Client: One arginine stands out on my target, the transcriptional regulator SlyA from Planctomycetaceae: it hydrogen-bonds to the backbone of my starting minibinder.

The target sequence is: MSEEKSEHGICYWLAVTSHALRKVFDAELSGEGITLRQFEVLAWLTNEGEMSQNALAEMMNLEPGTLAGILCRMERDGWLERRCCSDDRRRKLLQPTEFARTEWDRLSSICDRVRGIATAGISEEELEVFRDVCDRVRNNLQEAGNEESSPIEIATPRKAVVA

The starting binder is: PFPFFPFTREEIKEAQRIQDEFDEVLDNNGNDPDAIKKLISEHSPARLLKLFAKELYFLFLKPDR

The predicted pose of the binder on its target:
Amino acid sequence: MSEEKSEHGICYWLAVTSHALRKVFDAELSGEGITLRQFEVLAWLTNEGEMSQNALAEMMNLEPGTLAGILCRMERDGWLERRCCSDDRRRKLLQPTEFARTEWDRLSSICDRVRGIATAGISEEELEVFRDVCDRVRNNLQEAGNEESSPIEIATPRKAVVA
Amino acid sequence: PFPFFPFTREEIKEAQRIQDEFDEVLDNNGNDPDAIKKLISEHSPARLLKLFAKELYFLFLKPDR
């Protein structure tokens, strides 16, 4: 009980909050027979259209081998299908099945419910401040990438000064 | 407006490893702040921010896209 939460940096709070949120998403989606990663696959294909496995891996920032396992299970469970590109027989494009497309609105509503759970008791004003802070952090990181200087040390935990 | 910082192929491999490390520690030691702080100190703050802010922003503050 002697640890000070105010001494934790932004990376700590982001990591803990992200992990907690992902666990709730997975729990709520599991009753629907789909994981959060599988839902993300459907979201990309629904919003961006059909694409190759390599393109999807880039969109999701996943190694191709990791994504391949996810897709294999989704295909077996009837969420997505592959079809050959007419211009290149070796190139396969991923798309949601008719079943997945009919289920999309319901699955999207689960994300709305999870957001409601996560933000319960948090005012709209507080959420607006949080969004503004996130936007400002993102902008600072983008400007650091455009500068010639070294990476920014934005939110490192404080270190004990010891020998 | 929610641009992601694109990751290089090398950054993708490292990001997945880092995420796995955090998930393991949090699943096994979620009530031990010192374990999380130690893990954070082993990685670049900028890389951790890119990894976790993207995911949190995407799932928490944005529409389902």

Consultant: That is the target's Arg115, beside the binder's third helix. Every structure and binding verdict here is computed, with none measured.

Client: Could Pro3Lys give the binder a tighter hold on the target?

Consultant: No, the predicted hold stays similar. In the binder's opening loop, proline rests against the target's Arg138, while lysine only grazes its Glu58. The proline contact seems dispensable, but the starting design remains the current lead.

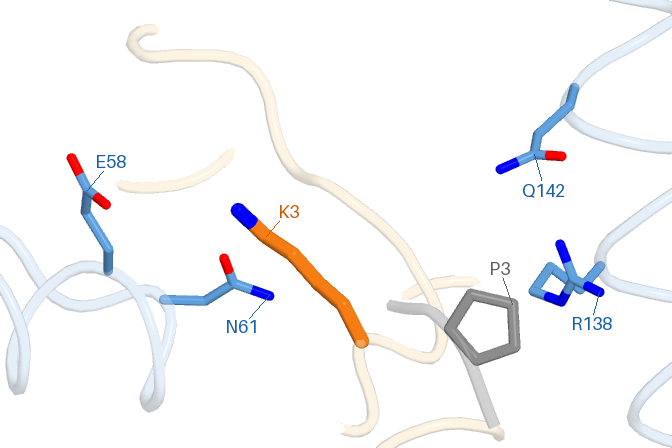
Pro3Lys near target Glu58 and Arg138, with the old side chain gray, the new one orange and target residues blue. Throughout, dashed lines are the polar contacts of just the one model drawn; the description keeps to bonds found in a majority of the models.

Client: What's the likely effect of Lys54Tyr?

Consultant: Likely no real change. This third-helix lysine brushes the target's Met60 and Asn61; tyrosine lies against its Trp44 and hydrogen-bonds to it. Binder Phe5 loses target Gln142, perhaps offsetting that. Lysine stays.

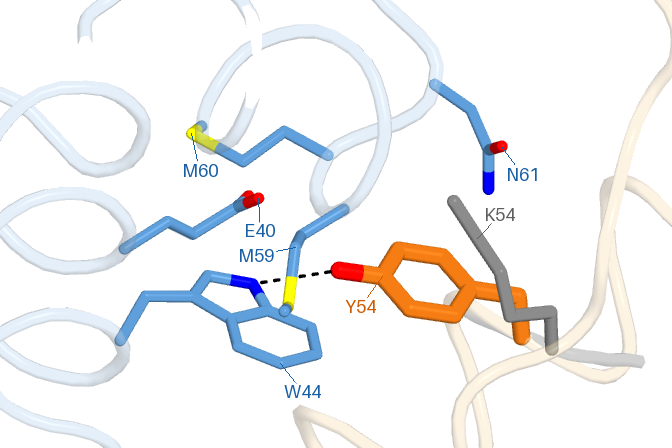
Lys54Tyr with target Trp44, Met60 and Asn61.

Client: Is binding better after Phe4Ile with Phe22Leu, or not?

Consultant: It's predicted to be worse. Loop residue Phe4 has no stable target contact, while first-helix Phe22 meets the target's Ala15. The mutant has no reliable bound arrangement, and I can't apportion the blame. Both changes are dropped.

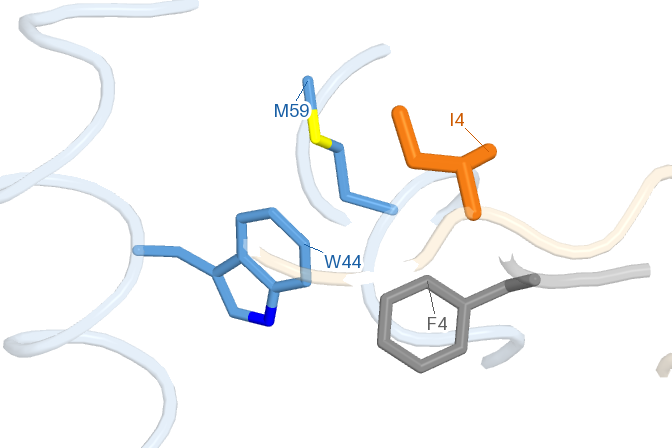
Phe4Ile near target Trp44 and Met59.

Client: In what direction, if any, would Phe22Asn move binding?

Consultant: Sharply downward, in the prediction. A small polar amide replaces the ring against the target's Ala15, and no convincing placement emerges. I infer that this position needs hydrophobic bulk, possibly for the binder's own fold too.

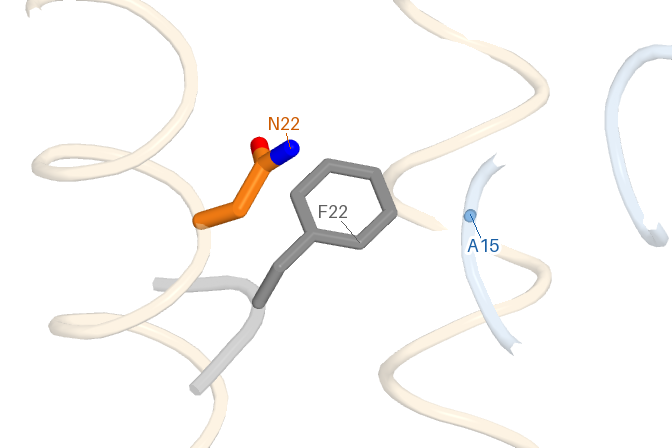
Phe22Asn beside target Ala15.

Client: Does the Leu49Lys mutant bind more tightly than the current lead?

Consultant: No, it's predicted to bind far less tightly. This third-helix leucine nestles among the target's Ile10, Cys11 and Leu141. With lysine, the docking becomes uncertain, plausibly because burying a charge in that greasy patch is costly.

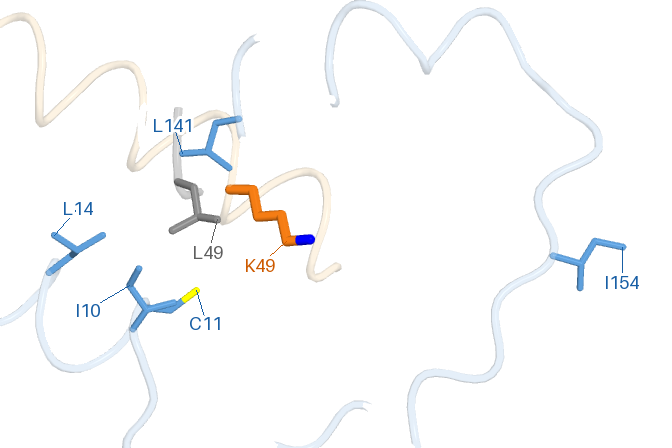
Lys replacing Leu49 among target Ile10, Cys11 and Leu141.

Client: What is the net effect on binding of Gln16Leu with Glu55Trp?

Consultant: A large predicted loss. First-helix Gln16 skims the target's Leu62, Glu63 and Thr66, and third-helix Glu55 forms a salt bridge with its Arg22. Tryptophan may crowd that polar spot, but without a trustworthy complex, either change could be responsible.

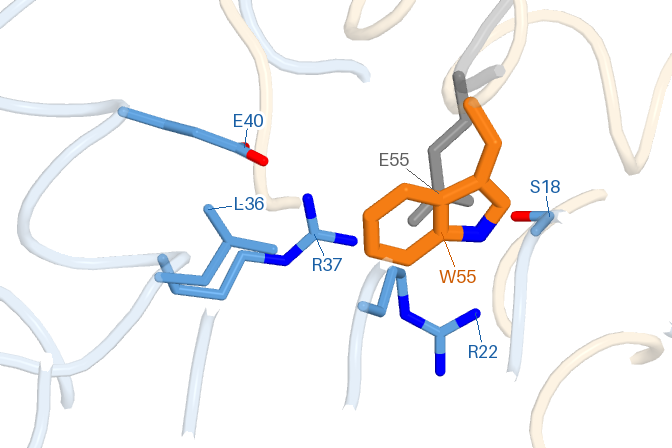
Glu55Trp, laid onto the earlier design's pose, near target Ser18 and Arg22.

Client: Could Ile36Tyr with Lys62Asp tighten the hold?

Consultant: No, the modelled hold is much looser. Second-helix Ile36 sits against the target's Tyr12, and Lys62, in the binder's tail, just reaches its Arg115. The mutant can't be placed reliably, so whether the added bulk or the reversed charge is responsible remains open.

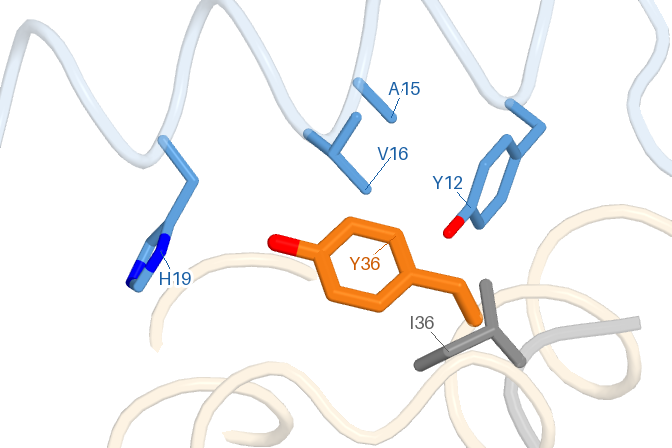
Ile36Tyr near target Tyr12, Ala15 and Val16.

Client: What's the likely effect of Leu61Phe?

Consultant: Likely a gain in binding. At the third helix's end, leucine contacts the target's Phe130, Arg131 and Cys134. Phenylalanine keeps Phe130 and Arg131, and its flat ring may suit those aromatic and guanidinium neighbours better. Binder Glu55 and Leu56 also engage target Ser18. This becomes the current lead.

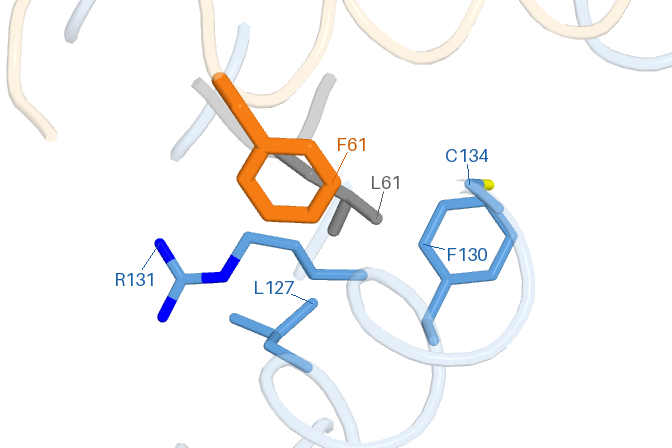
Leu61Phe with target Phe130, Arg131 and Cys134.

Client: Is binding better after Lys62Phe, or not?

Consultant: Better, yes, as modelled. Where lysine merely brushes the target's Arg115, phenylalanine settles against its Ala43, Trp44 and Asn47, with a backbone hydrogen bond to Arg115. The ring probably anchors the tail by covering nonpolar surface. It joins Phe61 in the current lead.

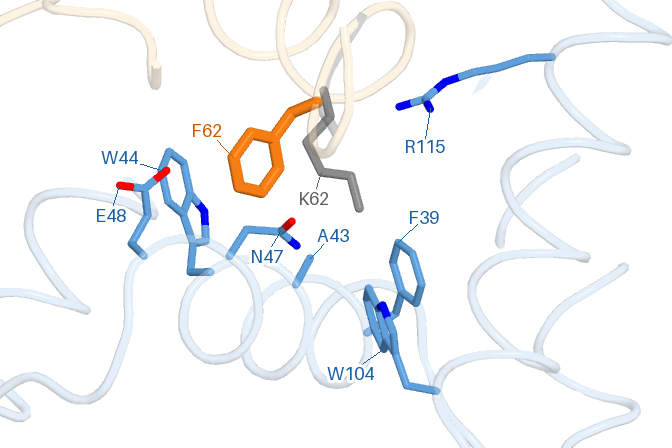
Lys62Phe with target Ala43, Trp44, Asn47 and Arg115.

Client: Which way, if any, would Tyr57Phe with Arg65Lys move binding?

Consultant: It's expected to stay put. Third-helix Tyr57 contacts the target's Cys134 and hydrogen-bonds to its Asp135; phenylalanine, lacking the hydroxyl, only grazes its Arg131. Terminal Arg65 has no lasting contact, and lysine scarcely reaches target Asp112. The hydrogen bond looks expendable, but neither change is kept.

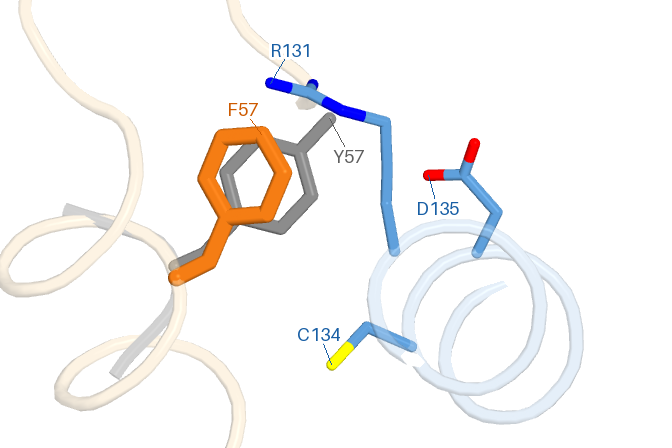
Tyr57Phe near target Arg131, Cys134 and Asp135.

Client: Does the Leu56Ser mutant bind more tightly than the current lead?

Consultant: No, about as tightly in the prediction. This third-helix leucine fits against the target's Leu14, Thr17 and Ser18, whereas serine makes only glancing contact. Binder Glu55 also loses its polar bonds, while Lys54 gains one to target Asn61. The contacts don't fully explain this tolerance. Leucine stays.

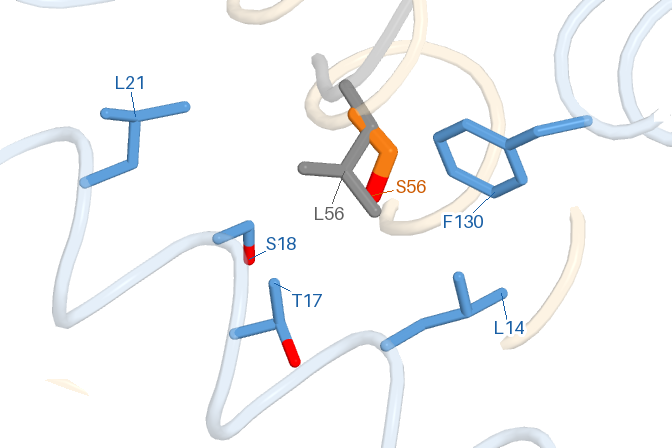
Leu56Ser with target Leu14, Thr17 and Ser18.

Client: What is the net effect of Leu51Ile with Glu55Ala?

Consultant: A predicted net loss. Neither leucine nor isoleucine at third-helix position 51 holds a target contact. Alanine gives up glutamate's hydrogen bond to the target's Ser18 and salt bridge to its Arg22. Yet the previous mutant loses those harmlessly, so isoleucine, a poorer helix former, may share the blame.

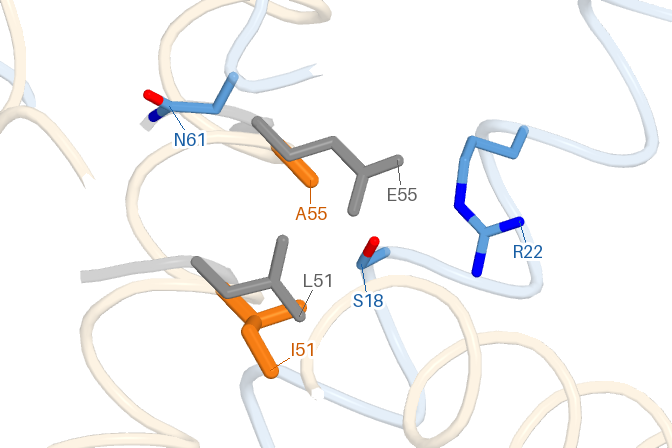
Glu55Ala and Leu51Ile near target Ser18, Arg22 and Asn61.

Client: Could Asp27Tyr give a tighter hold?

Consultant: No, a looser one is predicted. This first-helix aspartate hydrogen-bonds to the target's His19 and pairs with its Lys23, while tyrosine finds no steady partner. A small acid seems to suit this basic patch better.

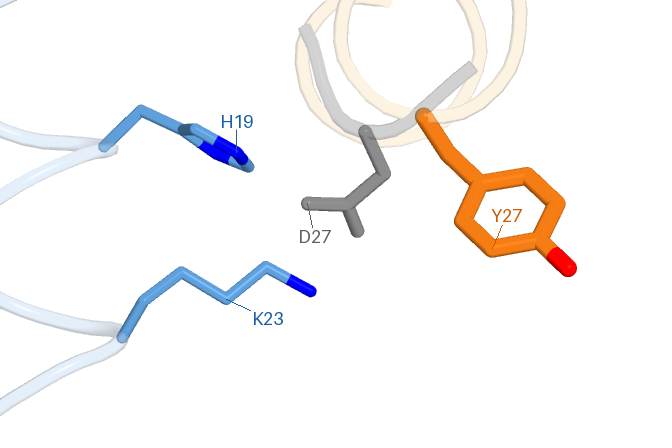
Asp27Tyr beside target His19 and Lys23.

Client: What's the likely effect of Leu26Phe with Glu55Gln?

Consultant: Likely a gain in binding. On the first helix, phenylalanine keeps leucine's contacts with the target's Val16 and His19, perhaps covering them more fully. Glutamine retains the hydrogen bond to target Ser18 but gives up Arg22, and binder Asp27 loses its bond to His19, so neither lost link looks essential. The changes share the credit and enter the current lead together.

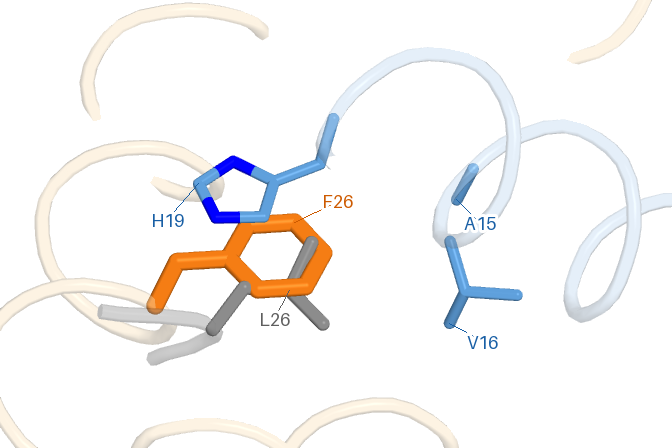
Leu26Phe with target Val16 and His19.

Client: Is binding better after Phe22Leu with Asp64Asn, or not?

Consultant: Not better; it's predicted to be about unchanged. Leucine loses phenylalanine's contact with the target's Ala15. In the tail, aspartate skims target Arg131, whereas asparagine hydrogen-bonds to its Asp112 and the backbone of its Ser108. The effects may cancel, or this lead may simply tolerate leucine. Neither is kept.

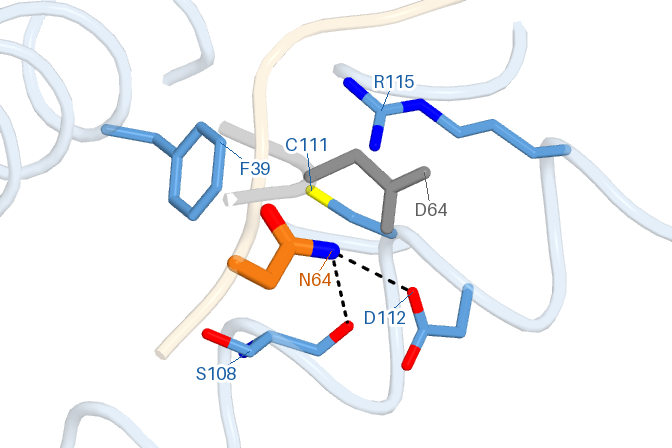
Asp64Asn near target Ser108 and Asp112, with the old binder laid onto the new pose.

Client: In what direction, if any, would Ala53Leu move binding?

Consultant: Neither way, by the prediction. This third-helix alanine has no regular target contact, and leucine reaches the target's Cys134 and Val137. Binder Phe4 meanwhile loses a backbone hydrogen bond to target Gln142, which may offset the added packing. Alanine stays.

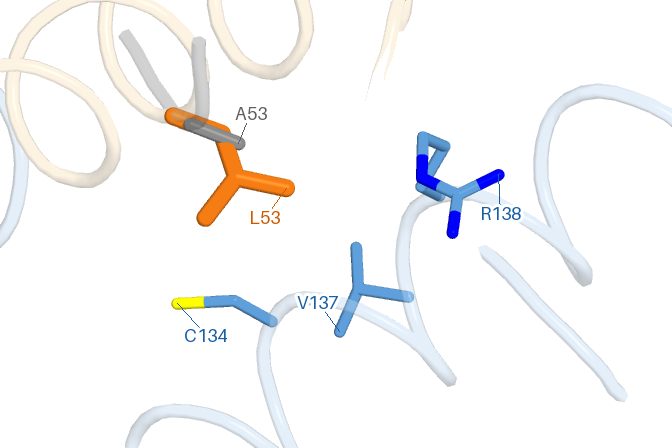
Ala53Leu beside target Cys134 and Val137.

Client: Does the Phe60Pro mutant bind more tightly than the current lead?

Consultant: No, far less tightly, as computed. The third-helix ring tucks among the target's Leu21, Thr119 and Phe130, and its backbone hydrogen-bonds to target Arg115. Proline only grazes that arginine, and binder Phe58 and Leu59 lose their backbone bonds to it too. Proline probably both empties the pocket and distorts the helix end.

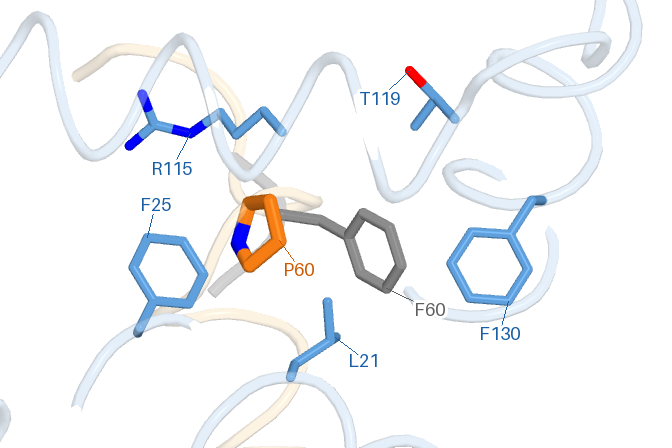
Phe60Pro with target Leu21, Arg115, Thr119 and Phe130.

Client: What is the net effect of Leu56Ile?

Consultant: No net effect is expected. Isoleucine keeps leucine's contacts with the target's Thr17 and Ser18 and trades its Leu14 for Phe130. Together with the serine result, this suggests a forgiving position. The current lead stands.

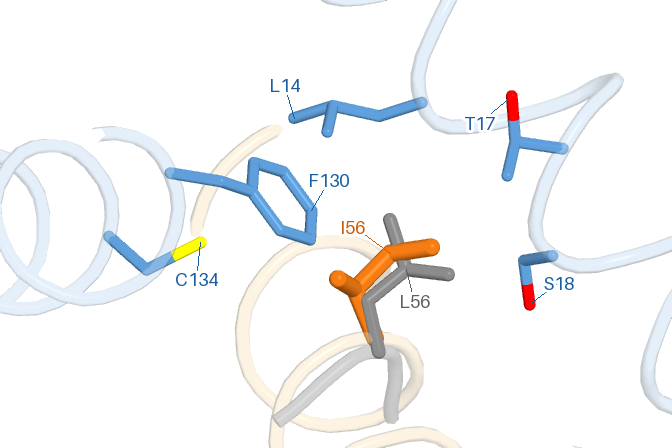
Leu56Ile with target Leu14, Thr17, Ser18 and Phe130.

Client: Which design comes out best overall?

Consultant: The one carrying Leu26Phe, Glu55Gln, Leu61Phe and Lys62Phe. It is predicted to bind far better than the start, with a confidently modelled interface.

Its sequence is: PFPFFPFTREEIKEAQRIQDEFDEVFDNNGNDPDAIKKLISEHSPARLLKLFAKQLYFLFFFPDR

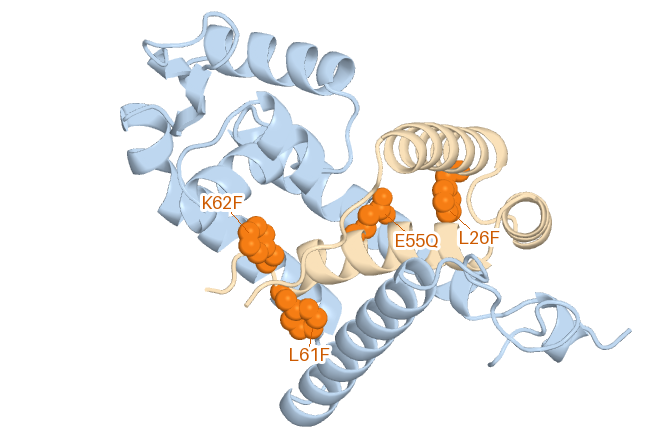
The whole final complex, with the target pale blue, the binder pale orange and side chains that differ from the start as orange spheres.

Client: So what does this target want from a binder?

Consultant: The predictions favor a hydrophobic third helix and tail. Binder Phe60 fills the pocket by target Leu21 and Phe130, Phe61 lies against target Phe130 and Arg131, and Phe62 covers target Ala43 and Trp44. The binder backbone at positions 58, 59, 60 and 62 should stay available to the target's Arg115.

Elsewhere on the binder, they favor nonpolar side chains at 49 and 22 and a small acid at 27. Phenylalanine at 26 and glutamine at 55, the latter bonding to target Ser18, are supported only as a pair. Positions 3, 53, 54, 56 and 57 look tolerant, and added contacts there bring no predicted gain.

They argue against lysine at 49, asparagine at 22, tyrosine at 27 and proline at 60. Tryptophan or alanine at 55, tyrosine at 36 and aspartate at 62 also warrant caution, though each appears only alongside another change.